Engineer: The target is the acyl carrier protein MbtL, from Mycobacteriales: MSTEVAEKLEKILRGELAVSANEITRDKLLIDDLGLDSVGFALGLVLIEEQFGVTLTEDQLLVCDSFGDLVDIVSAGQATASSEATSALAE

The starting antibody Fv is: VH: QVQLKQSDAELVKPGASVKISCKASGYTFADHPIHWVKQKPEQGLDWIGYILAAADSIKYNEKFKDKVTLTADKSSSTASMHLNSLTSEDSAVYFCKRDSWSEFYWGQGTTLTVSS VL: DILMTQSHKFMSTSVGDRVSITCKASQDVDNFLAWYQQKPGRSPKVLIYSATSRKTGVPDRFTGSGSGTDFTLTISNVQSEDLTDYFCQQYLRTLNTFGVGTKLELK

This is the structural model for those sequences.
Amino acid sequence: MSTEVAEKLEKILRGELAVSANEITRDKLLIDDLGLDSVGFALGLVLIEEQFGVTLTEDQLLVCDSFGDLVDIVSAGQATASSEATSALAE
Amino acid sequence: QVQLKQSDAELVKPGASVKISCKASGYTFADHPIHWVKQKPEQGLDWIGYILAAADSIKYNEKFKDKVTLTADKSSSTASMHLNSLTSEDSAVYFCKRDSWSEFYWGQGTTLTVSS
Amino acid sequence: DILMTQSHKFMSTSVGDRVSITCKASQDVDNFLAWYQQKPGRSPKVLIYSATSRKTGVPDRFTGSGSGTDFTLTISNVQSEDLTDYFCQQYLRTLNTFGVGTKLELK
Repeated sequence: MSTEVAEKLEKILRGELAVSANEITRDKLLIDDLGLDSVGFALGLVLIEEQFGVTLTEDQLLVCDSFGDLVDIVSAGQATASSEATSALAE
Repeated sequence: QVQLKQSDAELVKPGASVKISCKASGYTFADHPIHWVKQKPEQGLDWIGYILAAADSIKYNEKFKDKVTLTADKSSSTASMHLNSLTSEDSAVYFCKRDSWSEFYWGQGTTLTVSS
Repeated sequence: DILMTQSHKFMSTSVGDRVSITCKASQDVDNFLAWYQQKPGRSPKVLIYSATSRKTGVPDRFTGSGSGTDFTLTISNVQSEDLTDYFCQQYLRTLNTFGVGTKLELK
């Protein structure tokens, strides 16, 4: 799960967000190392929702310093979304 | 109307433990991180950590990780901070807060006095 | 850790004056900078976010400027209720750091 999320997020960063870093490892800082700005974060929220079905709040992005932080919060959001979908079907 | 209501002031002895609570209302508690901050007179503020209940995501400032444990109860919309092995250095006002890019909400603060 | 430095712990002024409080970051924080006012026994109140954006309900006499490492809170036409503490916060990093504060006092 986390490996698949990391791979998809890297594709989003390199593609639509035009990140050109040689390596995108967990410890890379989204702003300092990868060059994201407020426009990049806003577009990133939209792309994450499209690719993962996860709606993140801006507050949640504020606690993502690194690529690894972003991978972890998206992965957790997928788990929550799956749990909510299961509960809705049970009703 | 977003509100963060903290538990009452505490007067405790050295070596004891204490729980400071922060009850959120006016928004979906689980979807927004709650941050904790320590304020000592004349020394400014120190960020302690955050908890995000929806993701079970917790991070600590390294200087507090052996002192503090953060928890959250989704059913009561309450975040709690547990401080262990209290010393006089832990005497401070503690705040919970919720930040976004344009929204900044603070609890009223909880005064902790550790006195022998 | 990003160190936030306010060079003056105390500043003396008079009602009606213009005063500028400075905050310097040890590294580039872009515009992830907030200014707070705090009255004794009260919670901090945000005045300025994103370095220059005034929070709704904050009087026009409060102005934020700067970006990167050097930031200024300017209070024009100081009022008696403005004679209290002011500090900055960087929130570029999850590990927020704060200036120690500047107390604005009556001359």

How does it sit?

Analyst: Every structure and binding verdict here comes from calculation, not experiment. Numbering runs sequentially along each chain. Heavy-chain Pro33, Tyr50 and Leu52 cover the target's Gln60, Val63 and Ile73 between them, while heavy-chain Trp101 rests on Phe41, Glu58 and Leu62. Heavy-chain Arg98, heavy-chain Lys59 and light-chain Arg93 form salt bridges with the target's Asp59, Asp69 and Asp32, respectively.

Engineer: The first candidate has heavy-chain Ser100 to Arg and light-chain Thr94 to Lys. Ser100 touches target Glu58; Thr94 lies against target Val63 and hydrogen-bonds to its backbone and to Asp65. Is this a predicted gain of binding?

Analyst: No, a large loss, with no reliable pose. Positive charges might suit an acidic surface, but these long side chains may not fit.

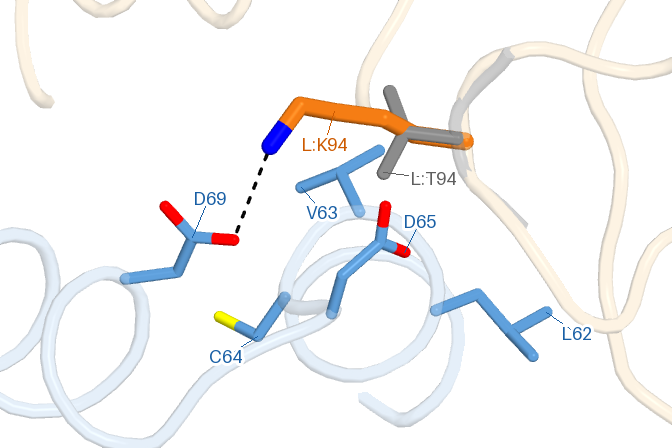
Light-chain Thr94 to Lys near target Val63 and Asp65, with the old side chain gray, the new one orange and target residues blue. Each close-up shows one of several predicted models, with close polar atoms joined by dashes; a bond that most other predictions lack is treated as absent in the text.

Engineer: What do heavy-chain Pro33 to Asn and light-chain Thr94 to Asp do to predicted affinity? Pro33 sits against target Asp59, Gln60 and Val63, and Thr94 against Val63 and Asp65.

Analyst: They reduce it sharply, and the placement is uncertain. Asn may give up nonpolar packing, and Asp could repel target Asp65.

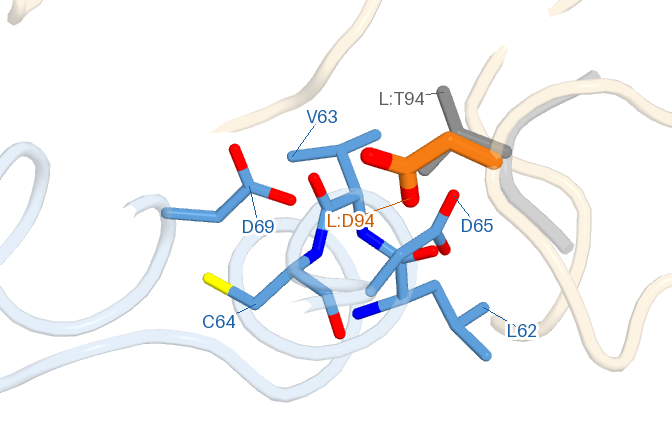
Light-chain Thr94 to Asp, overlaid on the earlier pose, near target Val63 and Asp65.

Engineer: Next come heavy-chain Asp31 to Glu and Pro33 to Leu. Asp31's backbone hydrogen-bonds to target Thr57 and Gln60, beside Pro33's patch. Is the modelled binding stronger or weaker than the incumbent's?

Analyst: Much weaker, with no trustworthy pose. Glu keeps the charge, so I suspect the loss of proline's compact ring, though neither substitution is isolated.

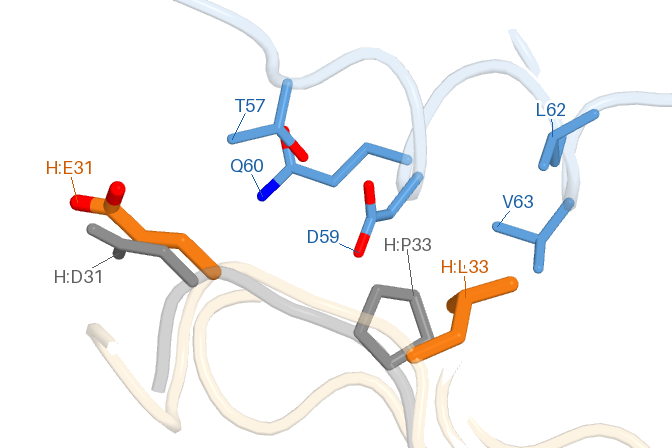
Heavy-chain Pro33 to Leu and Asp31 to Glu, overlaid on the earlier pose, near target Thr57, Gln60 and Val63.

Engineer: Suppose the heavy chain has Tyr50 to Phe, Leu52 to Glu and Arg98 to Asn. The originals contact target Val63, Gln60 with Ile73, and Asp59, respectively. Is a poorer binder expected?

Analyst: Yes, far poorer, and its position is unresolved. Asn cannot keep the salt bridge, and Glu would bring charge against nonpolar Ile73.

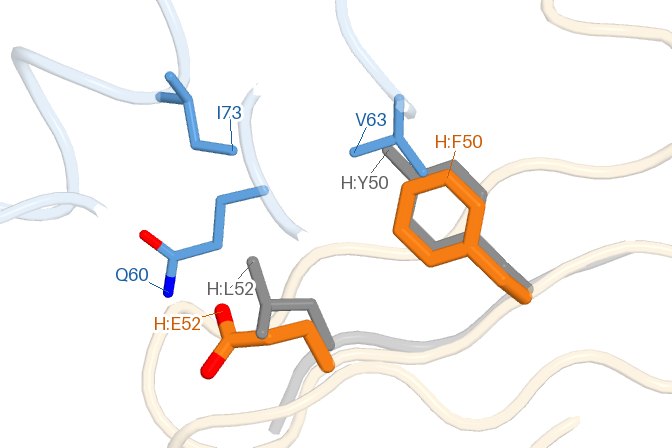
Heavy-chain Leu52 to Glu and Tyr50 to Phe, overlaid on the earlier pose, near target Gln60, Val63 and Ile73.

Engineer: Do heavy-chain Tyr50 to His and Leu52 to Gln, over that same Gln60, Val63 and Ile73 patch, count as a computed gain?

Analyst: No, a heavy loss, without a dependable pose. Both are more polar, which probably suits the target's valine and isoleucine poorly.

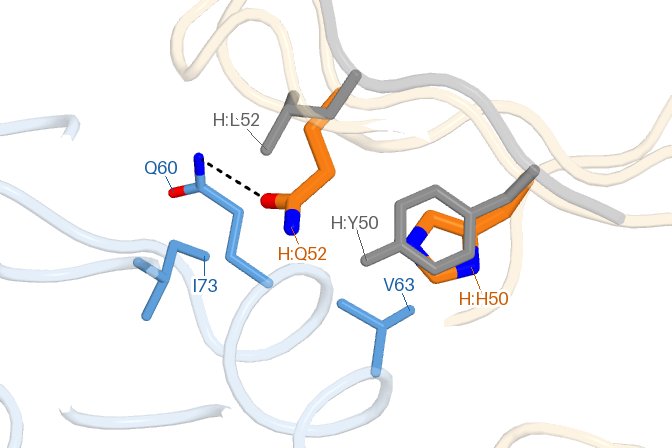
Heavy-chain Leu52 to Gln and Tyr50 to His near target Gln60, Val63 and Ile73.

Engineer: Take heavy-chain Tyr50 to Arg and Ala55 to Pro, with light-chain Leu92 to Arg. The originals meet target Val63, Ala76 (faintly) and Ile31, respectively. What happens to predicted affinity?

Analyst: It falls steeply, and no clear pose emerges. The arginines put charge at nonpolar contacts, and proline may distort its loop.

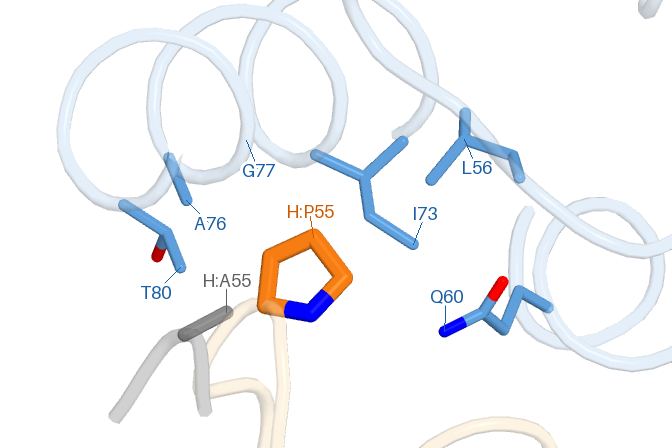
Heavy-chain Ala55 to Pro near target Ile73, Ala76 and Thr80.

Engineer: Consider heavy-chain Asp31 to Tyr and Ser102 to Thr. Asp31 binds through its backbone, and Ser102 has no lasting contact. Stronger or weaker in the model?

Analyst: Weaker. Tyr31 keeps the backbone bonds to target Thr57 and Gln60, and Thr102 stays clear of the target, so the contacts don't explain it.

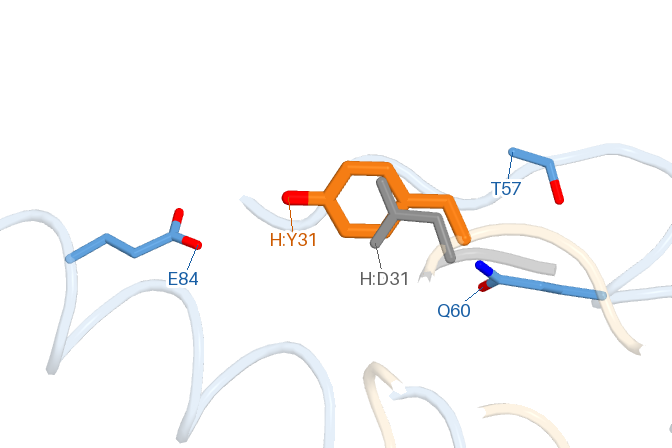
Heavy-chain Asp31 to Tyr near target Thr57 and Gln60.

Engineer: With heavy-chain Ala55 to Asp and light-chain Arg93 to Leu, is predicted binding poorer? Ala55 grazes target Ala76, and Arg93 pairs with Asp32.

Analyst: Yes, poorer. The Fv adopts a different pose, with Leu93 against target Gly15 and Glu16 and Asp55 making no stable contact. Losing the salt bridge may contribute.

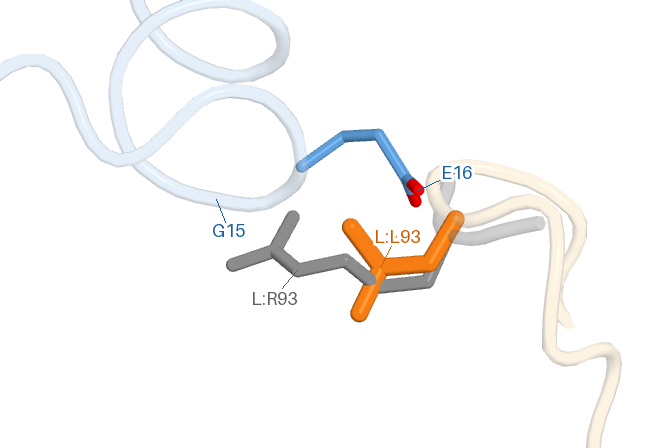
Light-chain Arg93 to Leu near target Gly15 and Glu16, with the old binder overlaid on the new pose.

Engineer: Are heavy-chain Tyr50 to Phe and light-chain Gln27 to Ala a predicted gain? Tyr50 covers target Val63, and Gln27 only brushes Asp32.

Analyst: No, they are about neutral, so the incumbent stays. Phe50 still covers Val63, and Ala27 loses a marginal contact. The ring seems to matter more than its hydroxyl here.

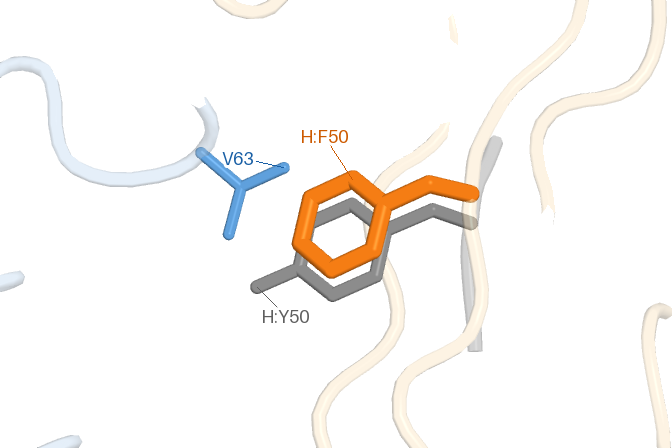
Heavy-chain Tyr50 to Phe beside target Val63.

Engineer: How do heavy-chain Ser100 to Tyr and Ser102 to Leu affect computed affinity? Of these serines, only Ser100 steadily touches the target, at Glu58.

Analyst: They lower it greatly, leaving the pose in doubt. Both add bulk, which this loop may have no room for.

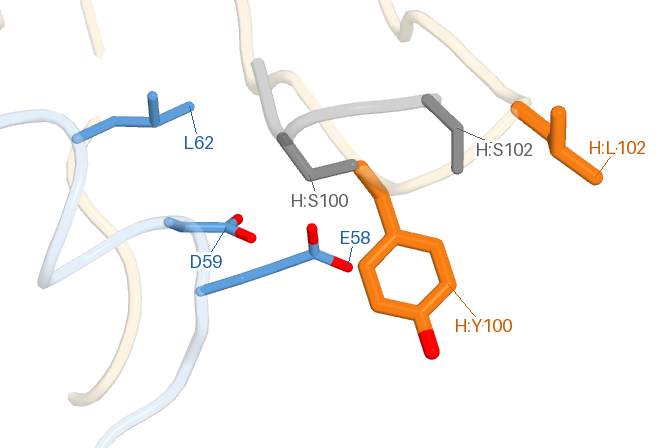
Heavy-chain Ser100 to Tyr and Ser102 to Leu, overlaid on the earlier pose, near target Glu58, Asp59 and Leu62.

Engineer: Now heavy-chain Leu52 to Trp and light-chain Arg93 to Gln. Leu52 lies on target Gln60 and Ile73, and Arg93 bridges to Asp32. Is the prediction stronger or weaker?

Analyst: Weaker. Trp52 also reaches Val63, but Gln93 only skims Asp32 and Asp65, and heavy-chain backbone bonds to target Thr57 and Thr80 disappear. The added packing apparently fails to offset the losses.

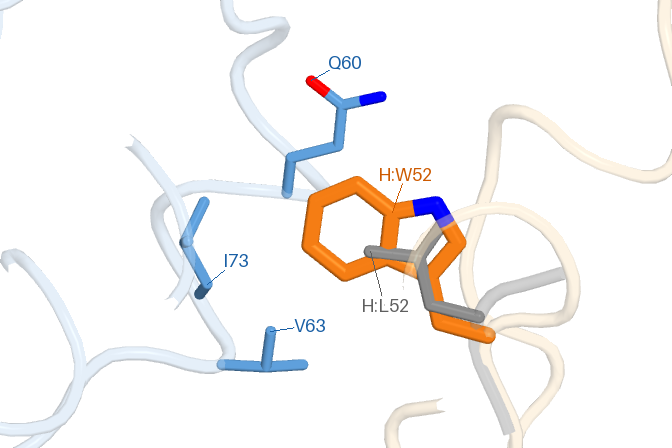
Heavy-chain Leu52 to Trp near target Gln60, Val63 and Ile73.

Engineer: Suppose heavy-chain Asp31 to Leu accompanies light-chain Arg93 to Lys, at the contacts with target Thr57, Gln60 and Asp32. Is modelled binding poorer?

Analyst: Yes. Lys93 preserves the salt bridge and Leu31 the bond to Gln60, but the heavy-chain bonds to Thr57 and Thr80 go. Keeping that charge does not suffice in this pair.

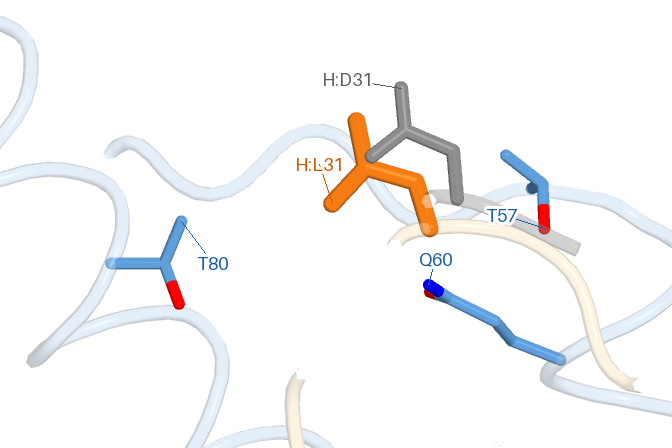
Heavy-chain Asp31 to Leu near target Thr57, Gln60 and Thr80.

Engineer: Should heavy-chain Leu52 to Phe with Ser100 to Arg be considered a predicted gain? Leu52 contacts target Gln60 and Ile73, and Ser100 contacts Glu58.

Analyst: No, it loses badly and has no credible pose. Every candidate enlarging Ser100 has fared this way, which suggests crowding, though each carries another substitution.

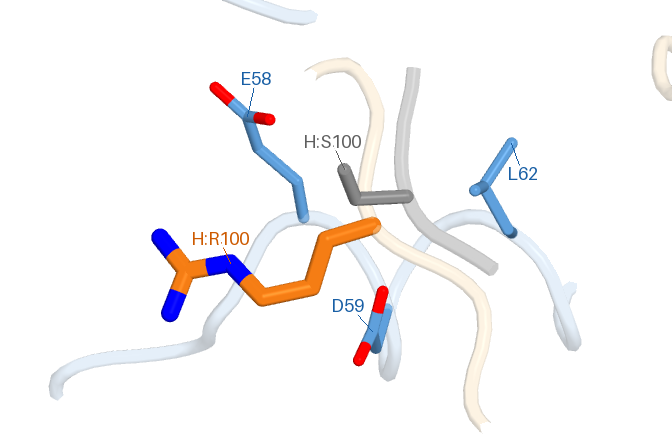
Heavy-chain Ser100 to Arg near target Glu58, Asp59 and Leu62.

Engineer: What do heavy-chain Ser57 to Lys and light-chain Thr94 to Val do to expected affinity? Ser57 has no persistent contact, while Thr94 hydrogen-bonds to target Val63 and Asp65.

Analyst: They raise it, and this becomes the incumbent. Lys57 forms salt bridges with target Asp69 and Asp72 and lies along Ile73. Val94 gives up the hydroxyl's bonds but packs against Val63 and Asp65, keeping its backbone bond to Asp65. New charge pairing and a threonine-sized replacement could both help.

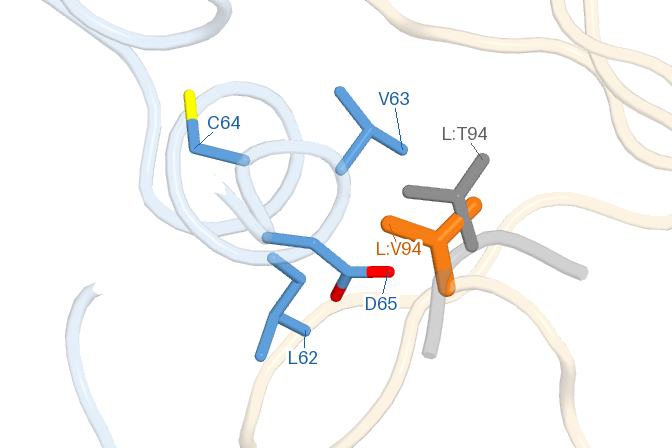
Light-chain Thr94 to Val near target Val63, Cys64 and Asp65.

Engineer: On that design, take heavy-chain Asp31 to Leu and light-chain Leu92 to Asp. Asp31's backbone binds target Gln60, and Leu92 rests on Ile31. Stronger or weaker, as computed?

Analyst: Far weaker, and the pose moves. Leu31 reaches target Ala76, Gly77 and Thr80, but Asp92 leaves Ile31 and hardly meets Leu62. Heavy-chain Pro33 and Leu52 lose Gln60, and Lys57 trades Asp72 for Asp65. Charging a nonpolar contact is a plausible cause.

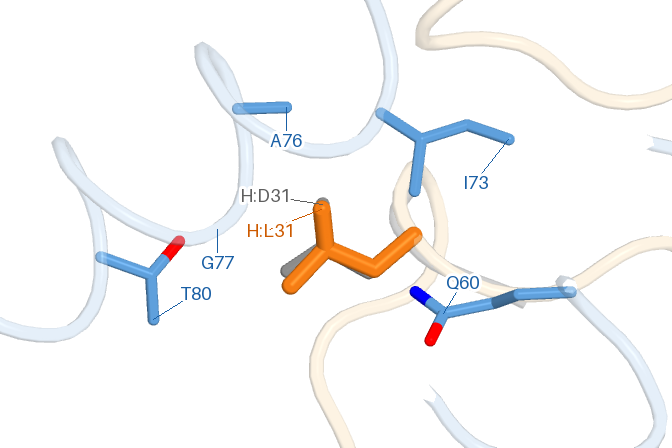
Heavy-chain Asp31 to Leu near target Gln60, Ala76 and Thr80, with the old binder overlaid on the new pose.

Engineer: Suppose we have heavy-chain Ala54 to Gly, with light-chain Asp30 to Tyr and Phe32 to Tyr. In the incumbent, Ala54 grazes target Ala76, Asp30 bonds to Ser38's backbone, and Phe32 touches Ser38 and Leu62. Is a poorer binder predicted?

Analyst: No, a better one, which becomes the incumbent. Both tyrosines contact target Ile31, Tyr30 also meets Asp32, and Gly54 just brushes Thr80. Heavy-chain Lys57 loses Asp69, and Leu52 loses Ile73. Swapping an acid for a ring near this acidic loop may help, but the credit cannot be divided.

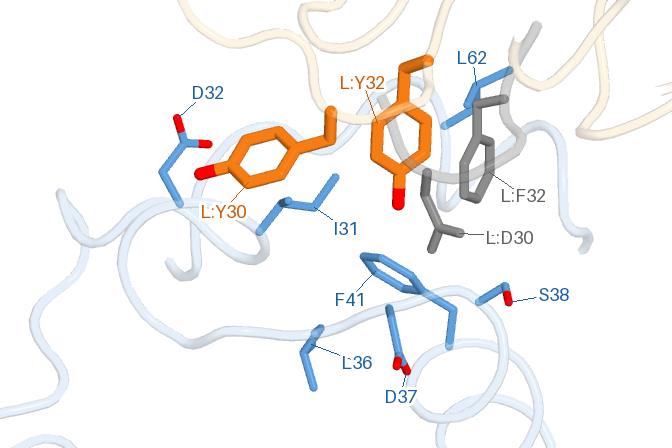
Light-chain Phe32 to Tyr and Asp30 to Tyr near target Ile31, Asp32, Ser38 and Leu62.

Engineer: Are heavy-chain Leu52 to Phe and Trp101 to Pro a modelled gain? Leu52 now touches target Gln60, and Trp101 covers Phe41, Glu58 and Leu62.

Analyst: Yes, a gain, and both are kept. The pose shifts: Phe52 spans Gln60 and Ile73, while Pro101 retains only Glu58. Heavy-chain Tyr50 bonds to Val63's backbone, and Lys57 regains Asp69 despite nearing the like-charged Arg26. Light-chain Tyr30 leaves Ile31 and Asp32. Removing tryptophan's bulk may let the Fv reseat, and Phe52's earlier loss may reflect its Arg100 partner.

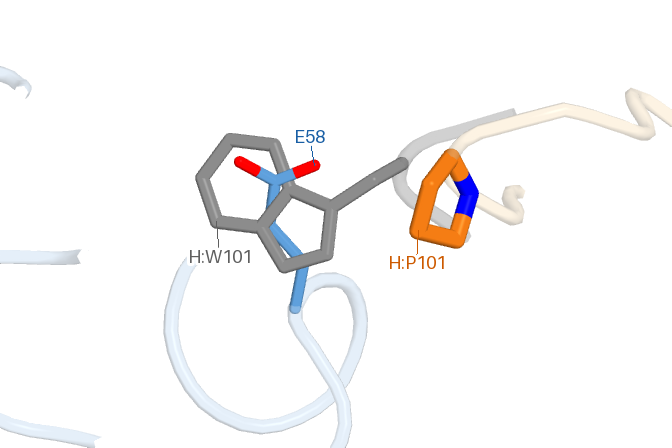
Heavy-chain Trp101 to Pro beside target Glu58, with the old binder overlaid on the new pose.

Engineer: Which design is best overall?

Analyst: That last one, predicted to bind far better than the start, with a confidently modelled interface. It carries heavy-chain Phe52, Gly54, Lys57 and Pro101, and light-chain Tyr30, Tyr32 and Val94: VH: QVQLKQSDAELVKPGASVKISCKASGYTFADHPIHWVKQKPEQGLDWIGYIFAGADKIKYNEKFKDKVTLTADKSSSTASMHLNSLTSEDSAVYFCKRDSPSEFYWGQGTTLTVSS VL: DILMTQSHKFMSTSVGDRVSITCKASQDVYNYLAWYQQKPGRSPKVLIYSATSRKTGVPDRFTGSGSGTDFTLTISNVQSEDLTDYFCQQYLRVLNTFGVGTKLELK

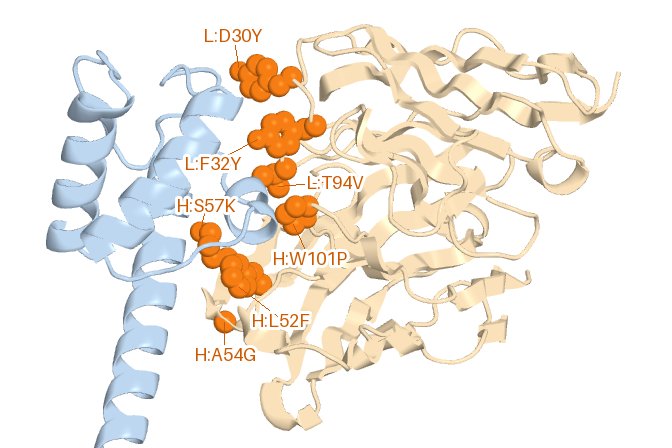
The final complex, with the target pale blue, the binder pale orange and side chains that differ from the start as orange spheres.

Engineer: What does this target want from a binder?

Analyst: The predictions favor nonpolar cover bordered by positive charge. Heavy-chain Pro33, aromatic rings at heavy-chain 50 and 52, and light-chain Val94 cover the target's Gln60, Val63 and Ile73 patch. Light-chain Tyr32 and Leu92 share the patch of Ile31, Phe41 and Leu62, with Tyr32 also hydrogen-bonding to Glu58 and Tyr30 to Leu36's backbone. Around them, heavy-chain Lys57, Lys59 and Arg98 and light-chain Arg93 pair with target Asp32, Asp59, Asp65, Asp69 and Asp72.

They disfavor bulk at heavy-chain 100, charge at light-chain 92 or 94, more polar residues at heavy-chain 50 or 52, and replacing heavy-chain Asp31, Pro33 or light-chain Arg93. Since the substitutions all come in combinations, each of these preferences is an inference.